The target was a bacterial protein containing a MoaD-related C-terminal domain, a family associated with molybdopterin cofactor biosynthesis. Its site combined a partly hydrophobic helical face with neighboring strands and loops.

Target sequence: MCYQSEEVHAIPLWLLREYLKDLGGTADDEHTVVGEGWTAKLIQLRPKEVGSLRVGQVKVAFSGRSEAISQLRTQFHKKTIRAGA

Starting minibinder, 94 residues: MREEVIEVVDLLIRIVKKNGKYSSDVLSALYTLKRAAKSGSKEEIIEGFERVLRLLNKGGYEALASLVHEALYFVEKDNEEGLKSFAEELKELV

Modelled complex:
């Protein structure tokens, strides 16, 4: 394991876990998904309130082989960003 | 499942109308999505949700975008029970 990166999304933790499972991961526990050459850890951050709605943020910490993470993040961003936002 | 999608879209419209801070483009896209939910294909419904999501992301409306992500996922997975449960959650917000 030689490469690490992290990113934050305003998407529920359970949904990010499902996205990662759809991309070939297996849930090791509620907060960890493991795939070929990569591990992703999901960390619930403190929600921020904007008006009457709460904005939950989740940190996704990737670790593993650089090429595996690069390929995973490309597919993951198609789900999390939808058309390159 | 069609009825469940329509209910979720109606609830999203009510949330947007309750909060006057959203652009008119968001509300317009939601009404277009409602038409797709009533008579369109699954692909048209998904495209409708994605348009709403893009507008919400462009406007920085992260909380509502998070809700749209959940709805879109349930539709993509044909998860009728998920849509029913999600609709109950949305009722708490209107």
């Amino acid at each position: 394991m030689c490469y690490q990166s992290e990113e934050v999304h305003a998407i529920p933790l359970w949904l990010l876990r499902e996205y990662l499972k759809d991309l070939g991961g297996t849930a090791d526990d509620e907060h960890t998904v493991v795939g070929e050459g990569w591990t992703a850890k999901l960390i619930q951050l403190r929600p921020k309130e904007v008006g009457s709605l709460r904005v939950g943020q989740v940190k996704v910490a990737f670790s593993g082989r650089s090429e595996a993470i690069s390929q995973l993040r490309t597919q993951f961003h198609k789900k999390t960003i939808r058309a390159g936002a | 499942m069609r009825e469940e999608v329509i209910e979720v879209v109606d609830l999203l419209i009510r949330i947007v109308k309750k909060n006057g801070k959203y652009s008119s483009d968001v509300l317009s896209a939601l009404y277009t999505l409602k038409r797709a939910a009533k008579s369109g294909s699954k692909e048209e419904i998904i495209e409708g949700f994605e348009r709403v999501l893009r507008l919400l992301n462009k406007g920085g409306y992260e909380a509502l975008a998070s809700l749209v992500h959940e709805a879109l996922y349930f539709v993509e997975k044909d998860n009728e029970e998920g849509l029913k449960s999600f609709a109950e959650e949305l009722k708490e917000l209107v």

All structures and changes in binding were computed from modelled interfaces, not measured.

Binder helix 4 supplied most of the starting interface. Its E62 and A63 lay against target A10, L53 and V55, while its H69, E70, Y73 and F74 covered the region around target W14, Y19 and T80. Binder E50 and E76 formed salt bridges with target R82, as did binder K77 with target D22. Each candidate was made from the best design so far, the incumbent, and compared with it.

Y73H left predicted affinity about the same. Histidine still touched target W14, L15 and E18, but gave up tyrosine's packing against Y19 and hydrogen bond to E18. A smaller aromatic ring apparently sufficed, although the starting design was retained.

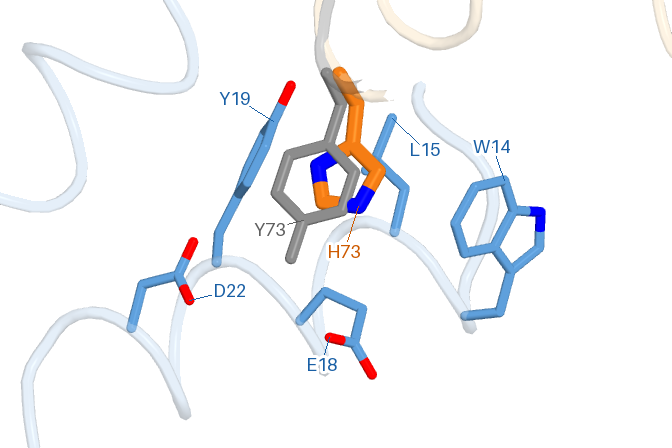
Y73H beside target W14, L15, E18 and Y19, with the old side chain gray, the new one orange and target residues blue. The close-ups each come from a single predicted structure, whose polar contacts are dashed; the discussion ignores those that don't recur across predictions.

With N19E/K21I, predicted affinity rose, and this candidate became the incumbent. In binder helix 1, N19 had only grazed target S52; glutamate hydrogen-bonded to its backbone and side chain and rested against target L53, which binder L64 now also engaged. Loop position 21 lost a marginal contact with target V50. Glutamate's longer reach plausibly helped, but neither substitution was tested alone.

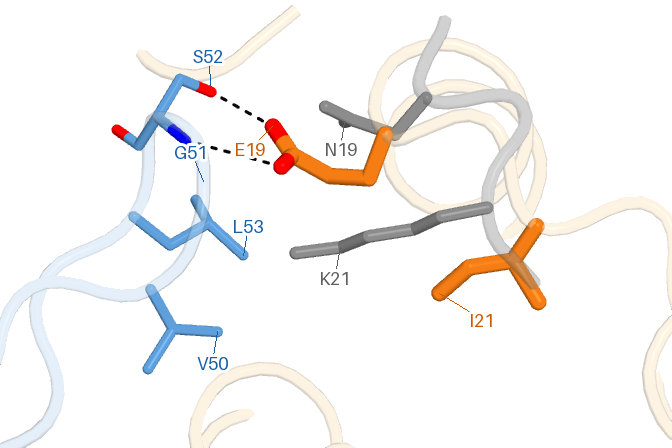
N19E/K21I near target V50, G51, S52 and L53.

L72I/Y73L/E76V/L93N caused a large decrease in predicted affinity. The original residues had engaged target R82 (binder L72 and E76), the W14 helix (binder Y73) and target L53 (binder L93). The candidate could not be placed reliably, so its contacts were unknown; removing a ring, a charge and a hydrophobic contact together may have been too costly.

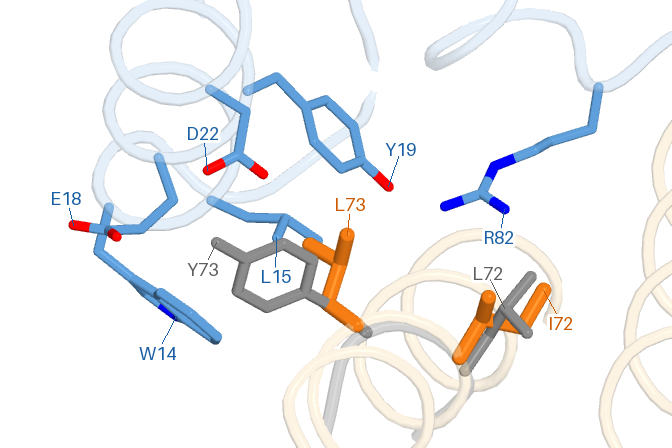
Y73L/L72I overlaid on the incumbent's pose, near target W14, E18, Y19 and R82.

Predicted affinity fell sharply with L64I/L72P. Isoleucine preserved the contact with target L53, but proline lost hold of target R82. Binder H69 also lost its hydrogen bond to target Y19 and packing with T80, although binder L53 reached target A83. Proline lacks a backbone amide hydrogen and probably distorted helix 4.

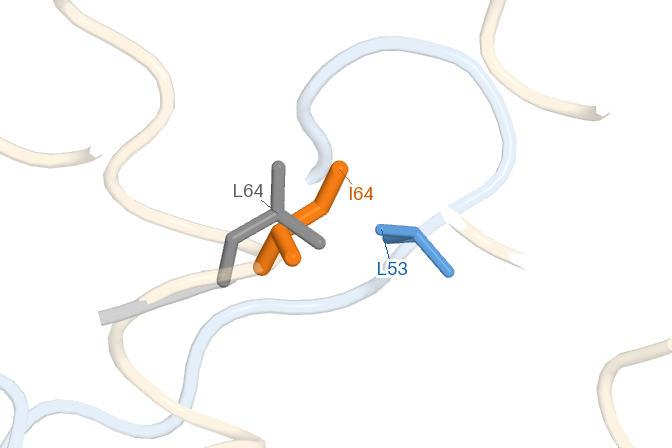
L64I beside target L53.

R51W/L72D made no appreciable difference to predicted affinity and was not kept. Position 51, in helix 3, lost a glancing contact with target A85, and aspartate did not replace leucine's packing against target R82. That packing thus seemed dispensable, consistent with a backbone explanation for the proline candidate. A hydrogen bond from binder Y73 to target D22 also disappeared without evident cost.

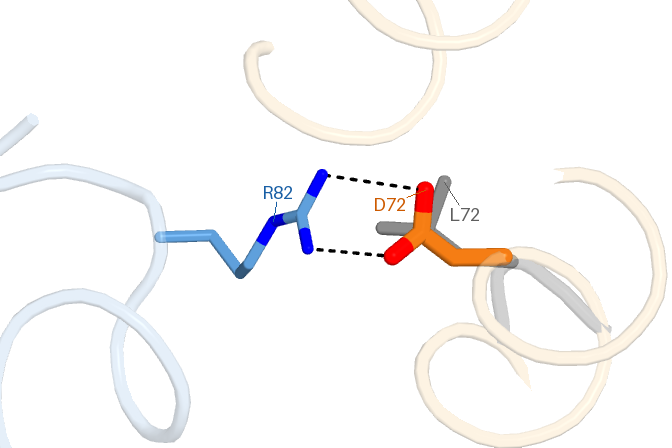
L72D beside target R82.

For S66W, predicted affinity decreased steeply. The small helix 4 serine had sat just within reach of target A10, I11, P12 and V55. No dependable binding geometry emerged for tryptophan, whose bulk probably could not fit where the two proteins approached so closely.

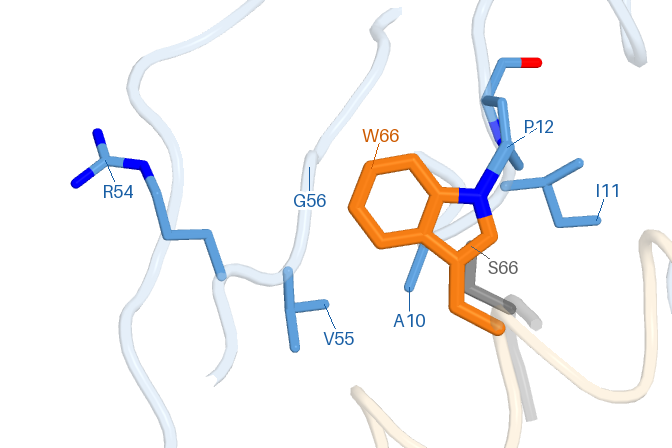
S66W among target A10, I11, P12 and V55.

A63R lowered predicted affinity. Alanine had nestled against target L53 and V55, whereas arginine kept only L53. Among other losses were the hydrogen bond from binder E19 to the target S52 backbone and a salt bridge from binder E62 to target K48. A long, charged side chain appeared ill suited to this hydrophobic strand surface.

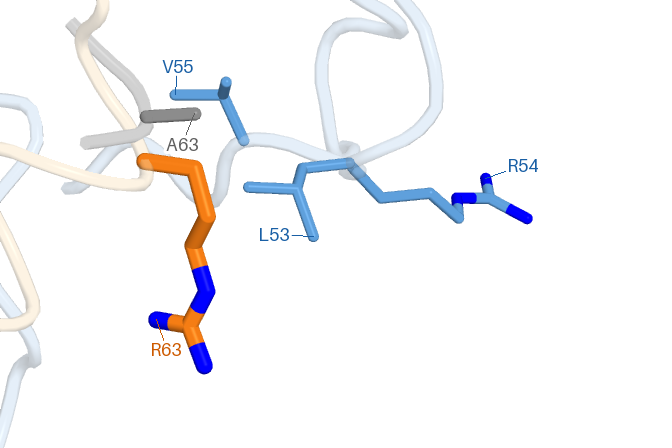
A63R against target L53, R54 and V55.

After E70K, predicted affinity fell. Lysine lay against target P12 and W14 as glutamate had, and only the bond between binder Y73 and target D22 was lost. Because that loss had been tolerated earlier, the contacts did not explain the cost of this charge reversal.

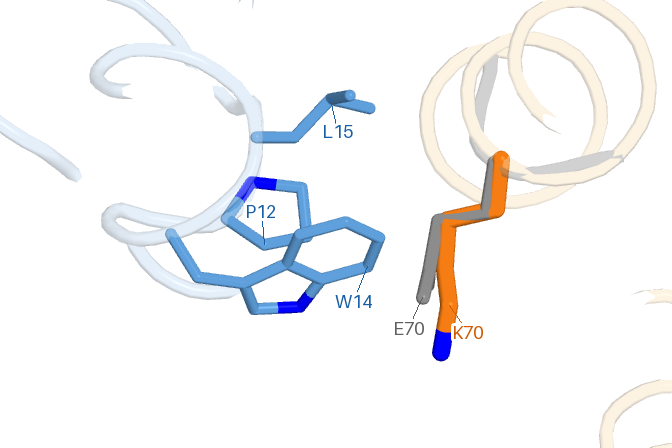
E70K near target P12, W14 and L15.

A63I/H69Y brought a decrease in predicted affinity. Isoleucine extended alanine's contacts to target E49, V50 and R54. Tyrosine retained histidine's packing with target I11 and T80 and hydrogen-bonded to the T80 backbone, but lacked the bond to target Y19. Either that loss or crowding by the larger side chains could have been responsible.

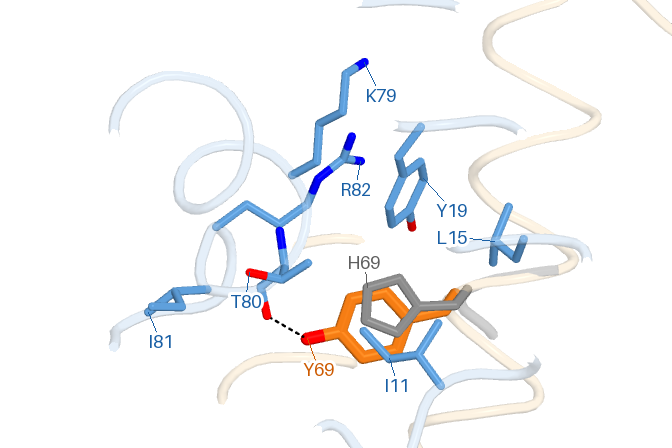
H69Y amid target I11, Y19 and T80.

Predicted affinity decreased with L64Y. Tyrosine touched target V50 as well as L53, but binder E19 and A63 both lost their packing against target L53. The larger ring may have gained its contact by displacing its neighbors.

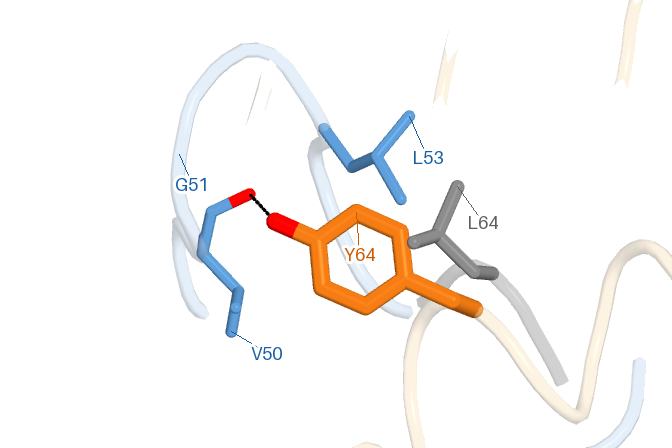
L64Y beside target V50, G51 and L53.

E70L produced a large fall in predicted affinity. Leucine still met target P12 and W14, and the lost bond from binder Y73 to target D22 hardly accounted for so large an effect. The position may have needed a polar end group, although the contacts did not show why.

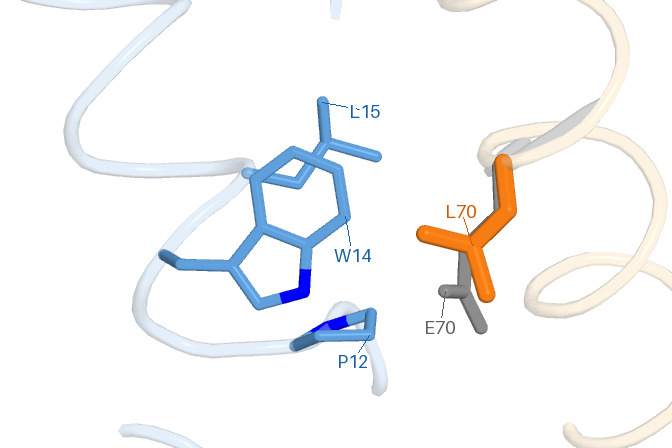
E70L next to target P12, W14 and L15.

With K77R, predicted affinity fell. Arginine preserved the salt bridge to target D22, while binder Y73 lost its hydrogen bond to the same aspartate. The cause was unclear, though the broader guanidinium group may have fitted less well than lysine's amine.

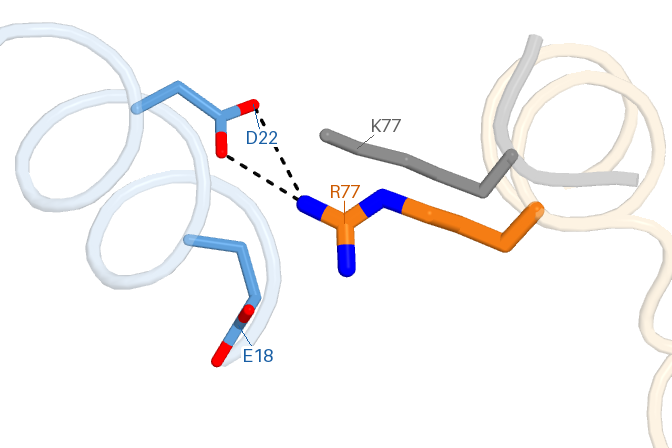
K77R facing target E18 and D22.

S28M/L67F/E70Q/Y73F increased predicted affinity, and all four substitutions entered the incumbent. Binder F73 kept tyrosine's packing against target W14, L15, E18 and Y19 without its hydrogen bonds, suggesting that the ring mattered more than the hydroxyl. Binder Q70, neutral but still polar, stayed against target P12 and W14. Binder F67 newly brushed target L53, while position 28 in helix 2 still made no stable contact. The gain could not be assigned to any one substitution.

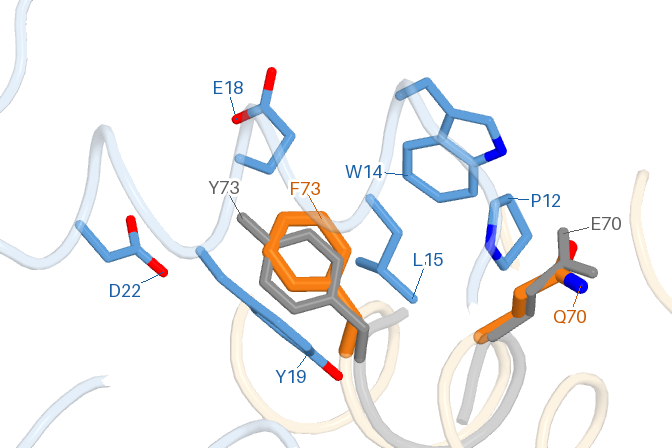
Y73F/E70Q against target P12, W14, L15, E18 and Y19.

Predicted affinity fell greatly with F67K/F73V. Lysine lost the light contact with target L53, and valine reached target L15 and Y19 but no longer W14 or E18. Binder H69 also lost its bond to the target T80 backbone. Short, branched valine probably could not cover the surface spanned by a ring, although lysine may have contributed.

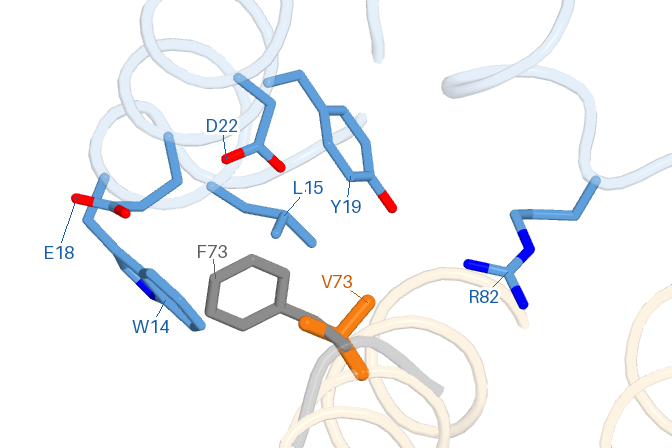
F73V near target W14, L15, E18 and Y19.

N57L raised predicted affinity and was carried forward. In helix 3, asparagine had only skimmed target T80 and I81, whereas leucine settled against I81. Nearby, binder E50 gained packing with target R82, and binder R54 hydrogen-bonded to the R82 backbone. Matching an aliphatic side chain to a hydrophobic partner apparently seated this helix better.

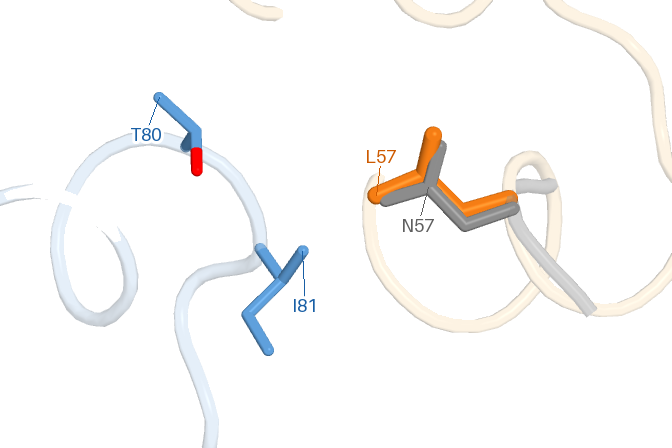
N57L beside target T80 and I81.

For R54V/E62T/Q70V/F73V, predicted affinity decreased sharply. Position 54 exchanged its hold on target R82 for contact with A85, and position 62 lost the salt bridge to target K48. The valines at 70 and 73 kept only target P12 and L15, respectively, both leaving W14. These losses could not be separated, and four β-branched residues may also have weakened the binder's helices.

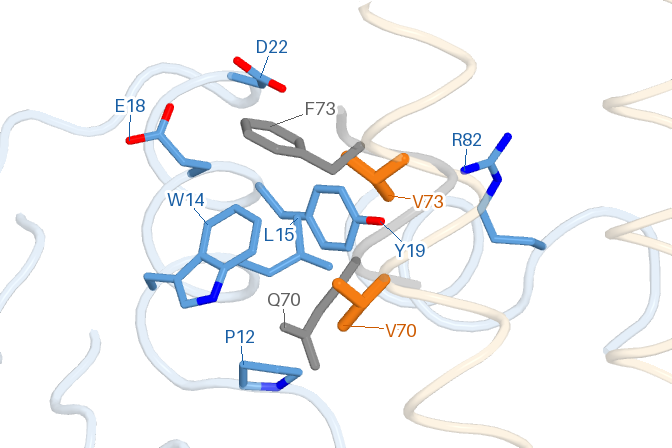
F73V/Q70V around target P12, W14, L15 and E18.

L56A/E62L led to a fall in predicted affinity. Leucine at 62 still touched target A10 but could not pair with K48. Position 56 had no stable target contact before or after, yet binder R54 lost its bond to the target R82 backbone, and binder A63 and L64 lost contacts on the target strands. The missing charge, altered packing within the binder, or both may have mattered.

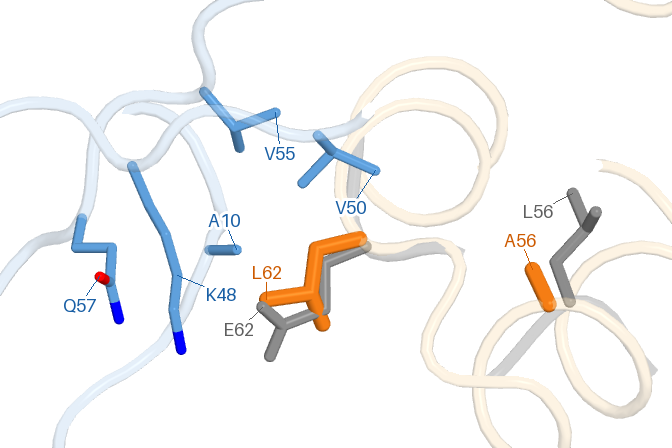
E62L/L56A with target A10, K48, V50 and V55.

The best design carried N19E/K21I/S28M/N57L/L67F/E70Q/Y73F. Its predicted affinity was far above that of the start, and its interface was modelled with confidence.

Final sequence: MREEVIEVVDLLIRIVKKEGIYSSDVLMALYTLKRAAKSGSKEEIIEGFERVLRLLLKGGYEALASFVHQALFFVEKDNEEGLKSFAEELKELV

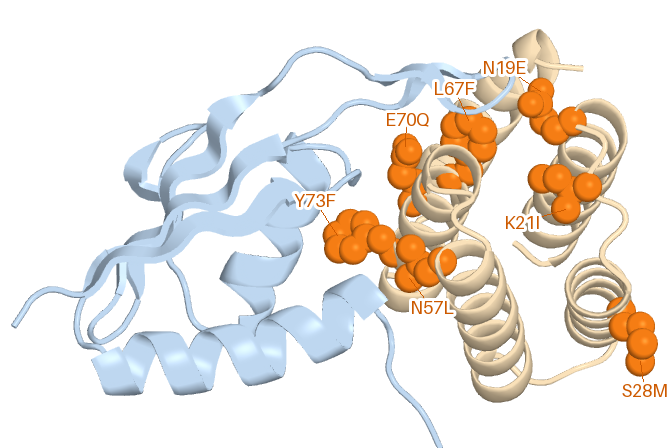
The final complex, with the target pale blue, the binder pale orange and side chains differing from the start as orange spheres.

Overall, the predictions favored a binder whose helix 4 presented an aromatic ring at 73 to target W14 and L15, glutamine or glutamate at 70 to target P12 and W14, and histidine at 69 to target Y19 and T80. Small residues at 63 and 66, with leucine at 64, suited the target's strands and adjacent loop. At the edges, the best design placed an aliphatic residue at 57 against target I81 and a hydrogen-bonding glutamate at 19 beside target S52. It kept acids at 50 and 76 for target R82, an acid at 62 for target K48, and lysine at 77 for target D22.

The predictions disfavored added bulk at binder positions 63, 64 and especially 66, leucine or lysine at 70, and arginine at 77. Combinations that removed the ring at 73 or the charge at 62, or put proline into helix 4, also lowered predicted affinity.